Trials on a nanobody against a MoaD/ThiS family protein

The target surface in this problem set is mostly greasy, with a few charged residues at its rim. It belongs to a MoaD/ThiS family protein from Chloroflexota; proteins of this family are typically small sulfur carriers with a ubiquitin-like fold. The binder is a nanobody, a single antibody domain that reaches its target mainly through three loops, CDR1, CDR2 and CDR3. Structures and outcomes alike are computed from modelled interfaces; nothing here was measured at the bench.

Target sequence: MNIHLRLHGRLRDKLPAVQKGRVVLVLPEGATAAEVLAAVGLQDEYVLLAINEEHESELSQALQEGDSVEVFLPSAGG
Starting binder sequence: QVQLQESGGGLVQPGGSLRLSCSASGSVSPSMPLGWYRQALGKQRELVANITSTGIEIYIDSVKGRFTISRDNAKNMVYLQMNSLKPEDTAVYFCNAIEFSRSLSGPDIQYWGQGTQVTVSS

Here is the predicted structure of the unmutated complex.
Amino acid sequence: MNIHLRLHGRLRDKLPAVQKGRVVLVLPEGATAAEVLAAVGLQDEYVLLAINEEHESELSQALQEGDSVEVFLPSAGG
Amino acid sequence: QVQLQESGGGLVQPGGSLRLSCSASGSVSPSMPLGWYRQALGKQRELVANITSTGIEIYIDSVKGRFTISRDNAKNMVYLQMNSLKPEDTAVYFCNAIEFSRSLSGPDIQYWGQGTQVTVSS
């Protein structure tokens, strides 16, 4: 299962700068957004998710082939 | 704390294949992703692929579909199968392990091997 990950803001520091916060993940079927966060060392961080541009996404949400997952640090309103 | 040893580099024609291997030893933890970075002459070191102990694989776009990463947790080995090689894949390939910081503001610790040369030339 292929997922497009994009890290925003200083979260991009979890990847080399040339990647500009973007990578493709290959996950087992049924994998969740929480497992994506663990893969980049964000499992213990308070972050916001958008899955396919839906900002009310939950960590327990199962991902599907081709999903786009974007990760943000909470803003001043977060 | 973590020692990494690469093997499998070499000279190959475009379209060819190579398989890189890396042995991790020392204080290797299951929470550490293992992977491969590469550095072409005059370029910055870039991620190629990474894999967690639970089997989540990370690839950069330019290698997706051509390269496959795998790991053997019992032996602390990580492998990179490189197919359909192109001249732009020419680089020194480094094995890497990441020890994530417990906090976002703390630095992650990265461990590196010595590198193995991959040359793709017609």

Residues are numbered straight along each chain. The covered surface joins target strand residues Val23 to Leu27 to helix residues such as Leu11, Lys14, Glu35 and Ala39, with loop residues Pro16, Gly41, Glu45 and Leu73 alongside. In the starting model, the binder's CDR2 lies along the strand, where Glu57 and Tyr59 pair backbone to backbone with the target's Val26 and Val24. The binder's CDR3 covers the helix and loop side. Each trial makes one swap in the best design so far and is judged against that design.

1. Q: The binder's Phe100 sits in CDR3. Sort F100V into one of three bins: predicted stronger binder, weaker binder, or no change.
A: Weaker binder, by prediction, so the best design so far stays as it is. Phe100 rests against the target's Val40 and Gly41, while the model cannot place Val100 reliably. Valine is also greasy but much smaller, so it probably covers less of this patch.

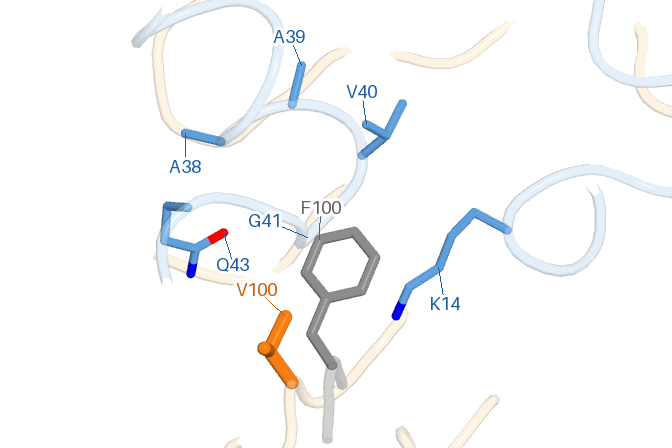
Close-up of F100V laid onto the earlier design's pose, with the old side chain gray, the new one orange, and target residues including Ala39, Val40 and Gly41 blue. Throughout, dashed lines are the polar contacts of just the one model drawn; some don't hold up in repeat predictions, and the text doesn't count them.

2. Q: Would F100N, at the same CDR3 position, be a gain or a loss for predicted binding to the target?
A: A loss is predicted, and the swap is dropped. Phe100's contacts with the target's Val40 and Gly41 give way to an Asn100 with no dependable placement. Asparagine is polar and smaller, a likely mismatch for a greasy neighbor such as Val40.

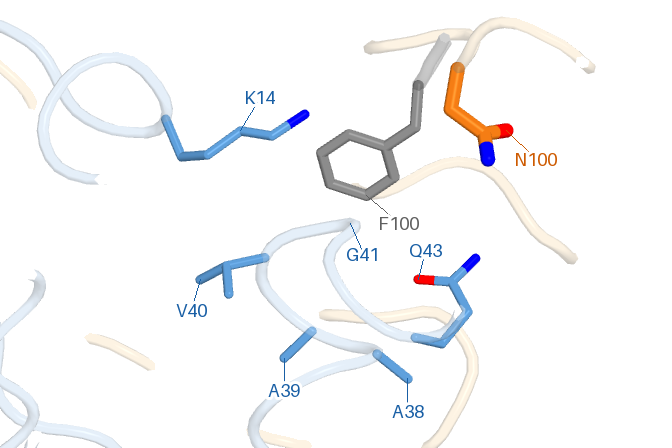
Close-up of F100N laid onto the earlier design's pose, near the target's Ala39, Val40 and Gly41.

3. Q: Is the target expected to be bound less tightly after F100G?
A: Yes, less tightly, according to the model; the best design so far is unchanged. Glycine has no side chain to replace the ring that lay on the target's Val40 and Gly41, and its position in the model is uncertain. The loss of that bulk is the likely reason.

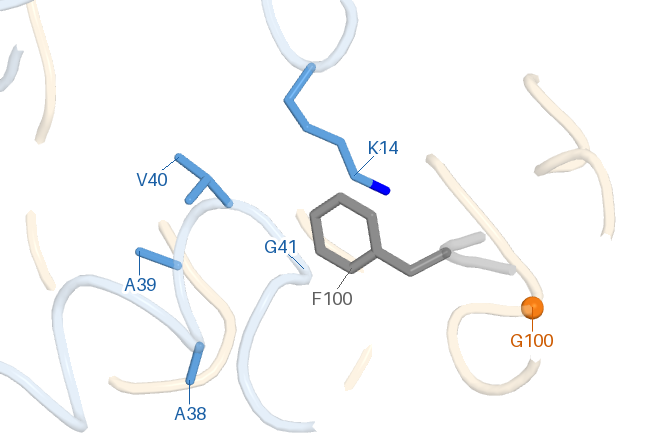
Close-up of F100G laid onto the earlier design's pose, near the target's Ala39, Val40 and Gly41.

4. Q: Sort F100S, again in CDR3, into one of three bins: predicted stronger binder, weaker binder, or no change.
A: Weaker binder, by prediction, and Phe100 is kept. The old ring touches the target's Val40 and Gly41; the model gives no trustworthy position for Ser100. Serine is both small and polar, so it probably offers little to this patch.

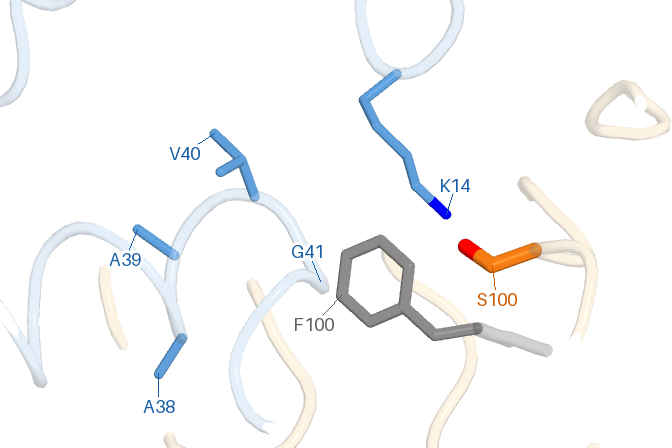
Close-up of F100S, near the target's Lys14, Ala39, Val40 and Gly41.

5. Q: The binder's Gly106 lies further along CDR3. Would G106Y be a gain or a loss for predicted binding to the target?
A: A gain is predicted, a plain one, and G106Y is carried forward into the best design so far. Neither Gly106 nor Tyr106 keeps a steady contact with the target, so the contacts do not explain the result. One possibility is that the bulkier tyrosine limits the freedom glycine gives the loop.

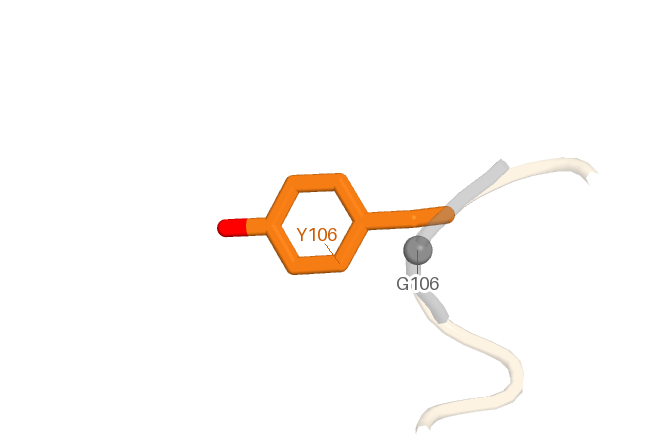
Close-up of G106Y, with no target residue close enough to be drawn.

6. Q: Now with Tyr106 in place, is the target expected to be bound less tightly after F100Q?
A: Yes, much less tightly in the prediction, so F100Q is not kept. In this design Phe100 lies against the target's Ala39, Val40 and Gly41, whereas Gln100 has no settled place. Glutamine has some length but is polar and has no ring, which probably suits these neighbors poorly.

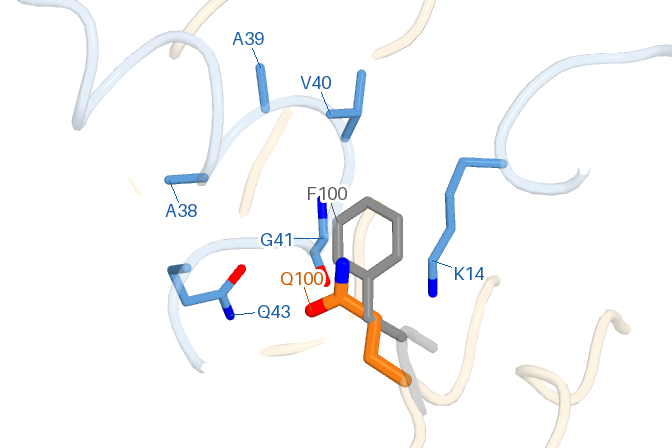
Close-up of F100Q, near the target's Ala39, Val40 and Gly41.

7. Q: The binder's Thr52 sits in CDR2. Sort T52S into one of three bins: predicted stronger binder, weaker binder, or no change.
A: Weaker binder, and by a large predicted margin; Thr52 stays. Thr52 touches the target's Ala39, and the model does not hold Ser52 in any reliable position. Serine keeps the hydroxyl but lacks threonine's methyl group, so that small greasy contact is probably what suffers.

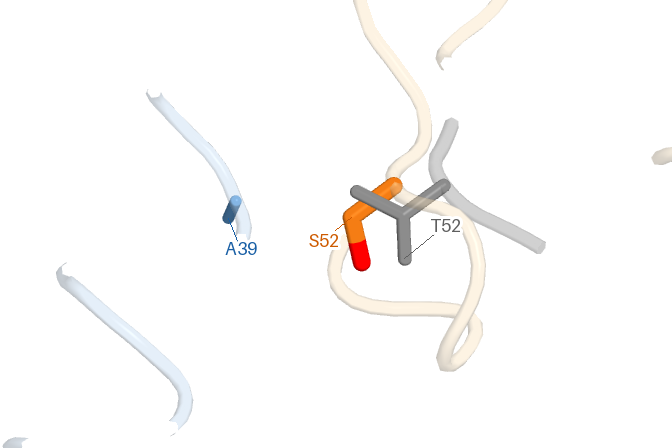
Close-up of T52S laid onto the earlier design's pose, near the target's Ala39.

8. Q: The binder's Pro33 is in CDR1. Would P33V be a gain or a loss for predicted binding to the target?
A: A gain is predicted, and a large one, so P33V joins G106Y in the best design so far. Neither Pro33 nor Val33 makes a steady contact with the target. The changes appear elsewhere in the binder: Leu47 gains a backbone hydrogen bond to the target's Gln19, Ile58 reaches Ala39 and Leu104 reaches Leu73. Since proline restricts the backbone and valine does so less, the effect is probably indirect, through how the loops settle.

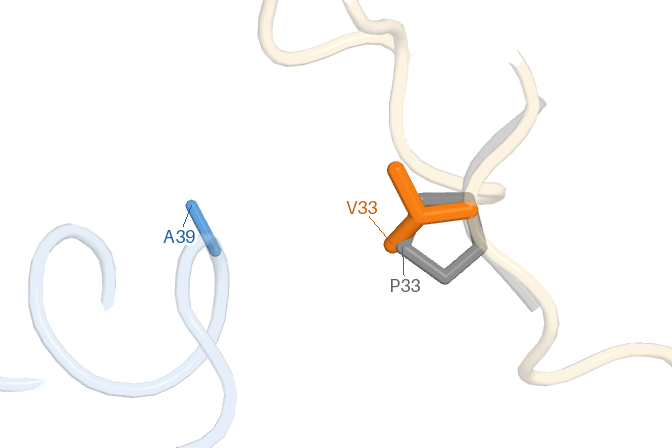
Close-up of P33V, with the target's Ala39 drawn.

9. Q: The binder's Glu57 is in CDR2, alongside the target's strand. Is the target expected to be bound less tightly after E57M?
A: Yes, less tightly, by prediction, and Glu57 is kept. Met57 retains both the backbone pairing with the target's Val26 and the packing against it, and the binder's Leu104 even gains a backbone hydrogen bond to the target's Arg10. These contacts do not account for the loss. The swap does remove a negative charge, but whether that matters is unclear.

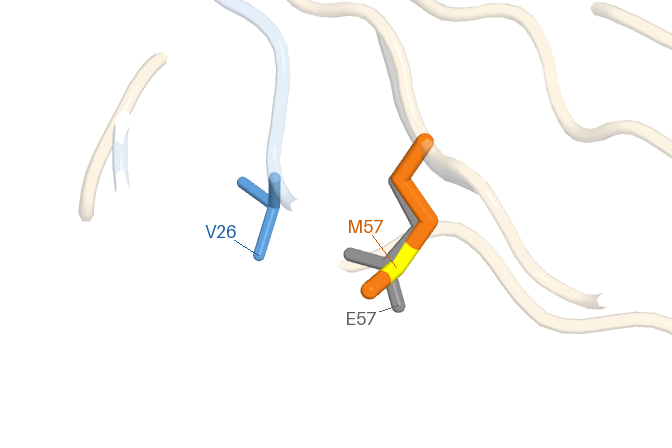
Close-up of E57M, near the target's Val26.

10. Q: The binder's Ile56 is also in CDR2. Sort I56K into one of three bins: predicted stronger binder, weaker binder, or no change.
A: Weaker binder, with a large predicted drop, so the swap is discarded. Ile56 nestles among the target's Leu27, Glu35 and Ala39; Lys56 finds no reliable position there. Although Glu35 is acidic, placing a charged side chain beside Leu27 and Ala39 is probably costly.

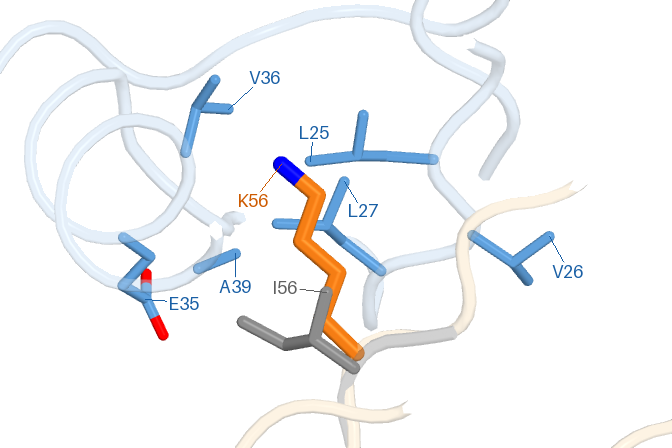
Close-up of I56K laid onto the earlier design's pose, near the target's Leu27, Glu35 and Ala39.

11. Q: The binder's Leu104 is in CDR3. Would L104I be a gain or a loss for predicted binding to the target?
A: Neither one; the prediction is about level, and the best design so far keeps Leu104. Leu104 packs against the target's Leu11, Lys14, Glu45 and Leu73, with a backbone hydrogen bond to Glu45. Ile104 keeps that bond and the contacts with Leu11 and Glu45, but not those with Lys14 and Leu73. Isoleucine is just as greasy and about the same size, which probably explains how little changes.

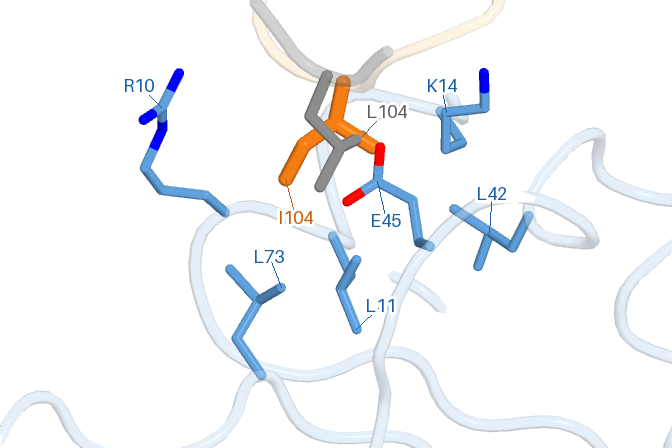
Close-up of L104I, near the target's Leu11, Lys14, Glu45 and Leu73.

12. Q: The binder's Tyr59 is in CDR2. Is the target expected to be bound less tightly after Y59F?
A: Yes, less tightly in the model, so Tyr59 remains. Phe59 preserves the backbone pairing with the target's Val24 and the packing on Val26, so the listed contacts show no cause. The only chemical difference is the lost hydroxyl, which suggests that it helps in some way the contacts do not reveal.

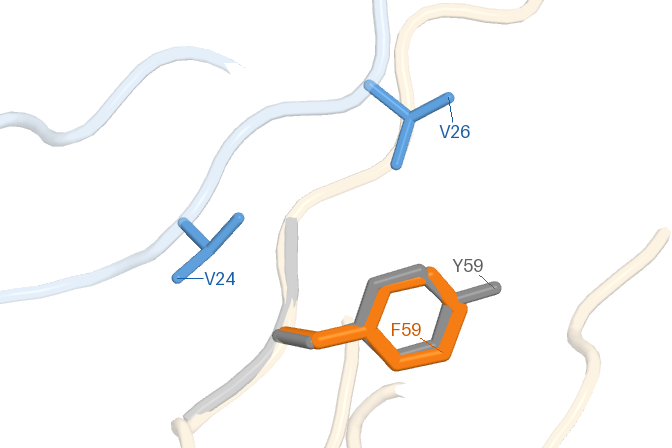
Close-up of Y59F, near the target's Val24 and Val26.

13. Q: The binder's Asp108 is near the end of CDR3. Sort D108E into one of three bins: predicted stronger binder, weaker binder, or no change.
A: Weaker binder, by a wide predicted margin, and Asp108 is retained. Asp108 forms a salt bridge with the target's Lys14; Glu108 has the same charge, yet the model cannot settle its position. Glutamate is one carbon longer, so the fit here probably depends on length as well as charge.

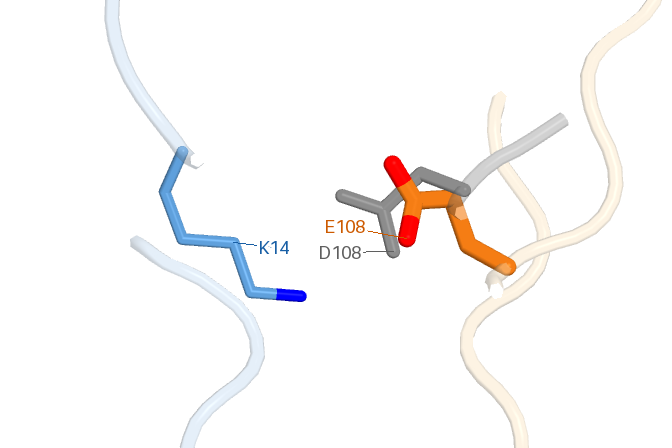
Close-up of D108E, near the target's Lys14.

14. Q: Returning to CDR2, would Y59H be a gain or a loss for predicted binding to the target?
A: A loss is predicted, and a large one; the swap is rejected. His59 keeps the backbone pairing with the target's Val24 and packs on Val24 and Val26. Elsewhere the binder gains a contact from Phe100 to Lys14 and a salt bridge from Arg102 to Asp44, but Ile56 loses Ala39, Ile58 loses Leu25 and Lys64 loses its hydrogen bond to Asn2. Histidine's smaller, more polar ring is probably a poor stand-in for tyrosine.

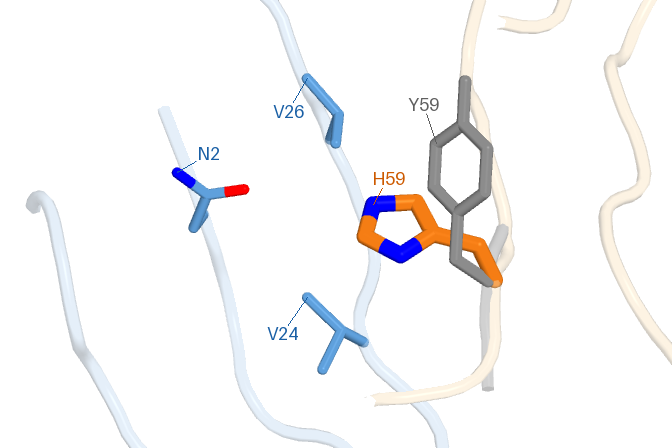
Close-up of Y59H, near the target's Asn2, Val24 and Val26.

15. Q: Is the target expected to be bound less tightly after D108Q, in CDR3?
A: Yes, far less tightly by prediction, and Asp108 stays once more. Gln108 has no dependable placement where Asp108 had its salt bridge with the target's Lys14. Glutamine is uncharged and cannot form a salt bridge, which is the likely reason.

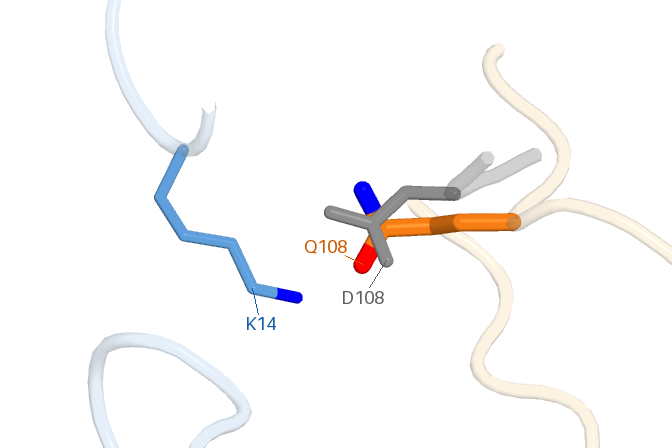
Close-up of D108Q laid onto the earlier design's pose, near the target's Lys14.

16. Q: Sort Y59I, in CDR2, into one of three bins: predicted stronger binder, weaker binder, or no change.
A: Weaker binder, with a large predicted loss, so Y59I goes no further. Ile59 keeps the backbone pairing with the target's Val24 but gives up the packing on Val26. Nearby, the binder's Ile60 loses Gln19 and Lys64 loses its packing on Val24. Isoleucine is greasy but has neither ring nor hydroxyl, so it probably replaces only part of what tyrosine offers.

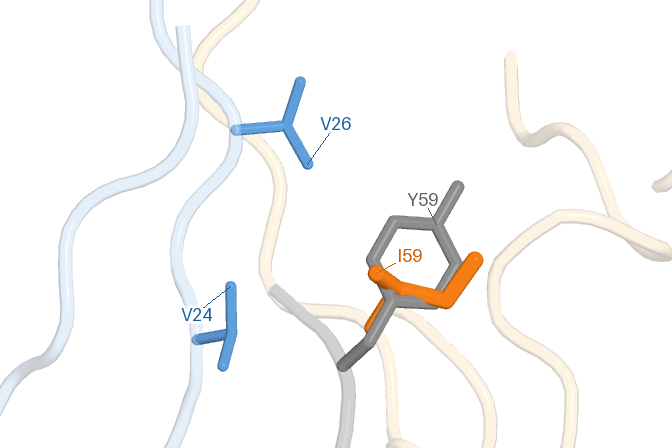
Close-up of Y59I, near the target's Val24 and Val26.

17. Q: Would Y59R, at the same CDR2 position, be a gain or a loss for predicted binding to the target?
A: A loss is predicted, and Tyr59 is kept. Arg59 gains a hydrogen bond to the target's Asn2 and holds the backbone pairing with Val24, but no longer packs on Val26. The binder's Leu47 also loses its backbone bond to Gln19, Ile56 loses Ala39 and Ile58 loses Leu25. One new polar contact probably does not repay the lost greasy ones.

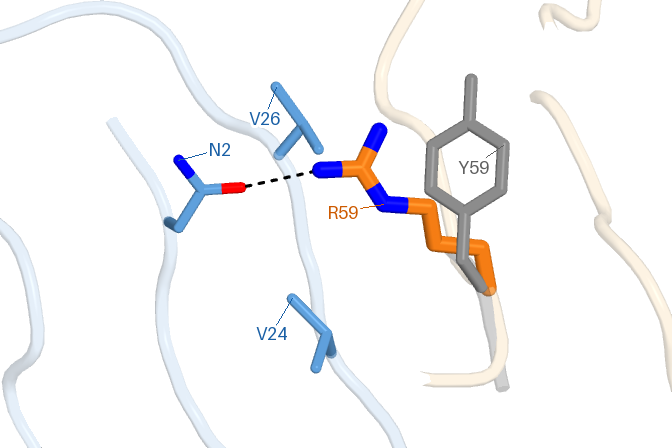
Close-up of Y59R, near the target's Asn2, Val24 and Val26.

18. Q: Back in CDR3, is the target expected to be bound less tightly after L104N?
A: Yes, much less tightly, on the model's account, and Leu104 stays. Leu104 packs on the target's Leu11, Lys14, Glu45 and Leu73 and bonds to Glu45 through its backbone; Asn104 cannot be placed with confidence. Asparagine is close to leucine in size but polar, so it probably fits poorly beside Leu11 and Leu73.

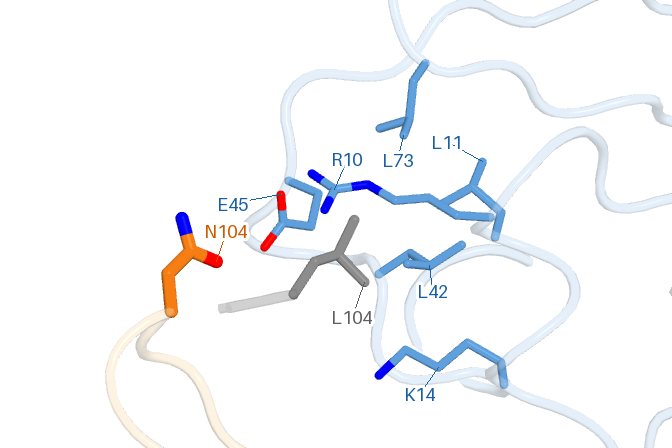
Close-up of L104N laid onto the earlier design's pose, near the target's Leu11, Lys14, Glu45 and Leu73.

19. Q: The binder's Ile58 is in CDR2. Sort I58A into one of three bins: predicted stronger binder, weaker binder, or no change.
A: Weaker binder, by prediction, and the swap is not adopted. Ile58 packs on the target's Val23, Leu25 and Ala39; Ala58 only grazes Val23, Val24 and Leu25. Arg102 of the binder gains a salt bridge with Asp44, but Phe100 loses Ala39 and Leu104 loses Leu73. Alanine is probably too small to fill the space.

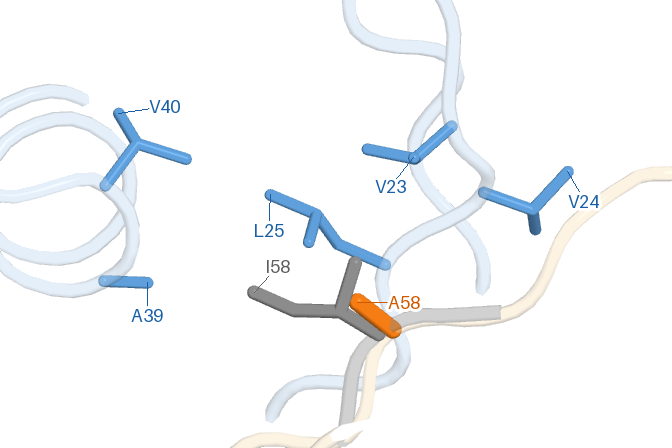
Close-up of I58A, near the target's Val23, Val24, Leu25 and Ala39.

The overall best is the starting design with G106Y and P33V. It is predicted to bind far better than the start, though its modelled interface earns only moderate confidence.

Final binder sequence: QVQLQESGGGLVQPGGSLRLSCSASGSVSPSMVLGWYRQALGKQRELVANITSTGIEIYIDSVKGRFTISRDNAKNMVYLQMNSLKPEDTAVYFCNAIEFSRSLSYPDIQYWGQGTQVTVSS

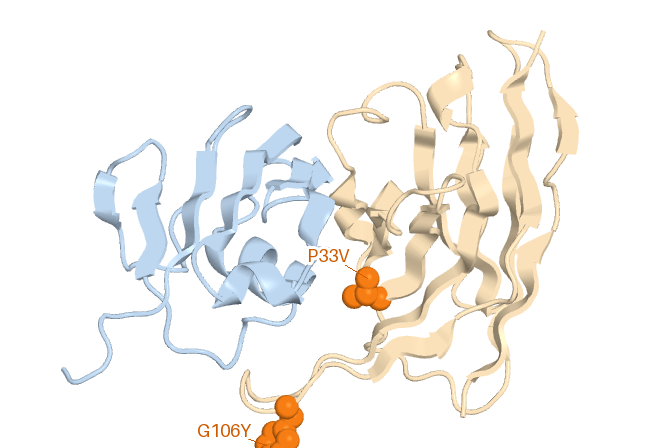
The whole final complex, with the target pale blue, the binder pale orange, and the side chains that differ from the start shown as orange spheres.

What does this target want from a binder? The predictions favor greasy side chains over its greasy center. At position 100 they favor the large aromatic ring of phenylalanine beside the target's Ala39, Val40 and Gly41; every smaller or polar replacement tried is predicted to be worse. At 104 they favor leucine, with isoleucine about equal and asparagine much worse. In CDR2, isoleucine at 56 and 58 suits the ground around Leu25, Leu27 and Ala39, where a lysine at 56 or a small alanine at 58 is predicted to cost binding. Threonine at 52 is favored over serine.

Tyrosine at 59 outdoes phenylalanine, histidine, isoleucine and arginine in the predictions, even though all four keep the backbone pairing with Val24. That pairing alone is therefore not enough. Opposite Lys14, the predictions favor aspartate at 108, since neither the longer glutamate nor the uncharged glutamine replaces it. Glutamate at 57 is preferred to methionine, for reasons the contacts leave open. Leu47, Ile60 and Lys64 also touch the target, but no swap tests them.

Both predicted gains come from positions without a steady target contact, 33 and 106. Only one replacement was tried at each, so they support valine and tyrosine there without setting a general rule. The advice the predictions favor is to preserve the contacts that already fit, avoid polar or undersized side chains on the greasy patch, and look for improvement in residues that may shape the loops from behind.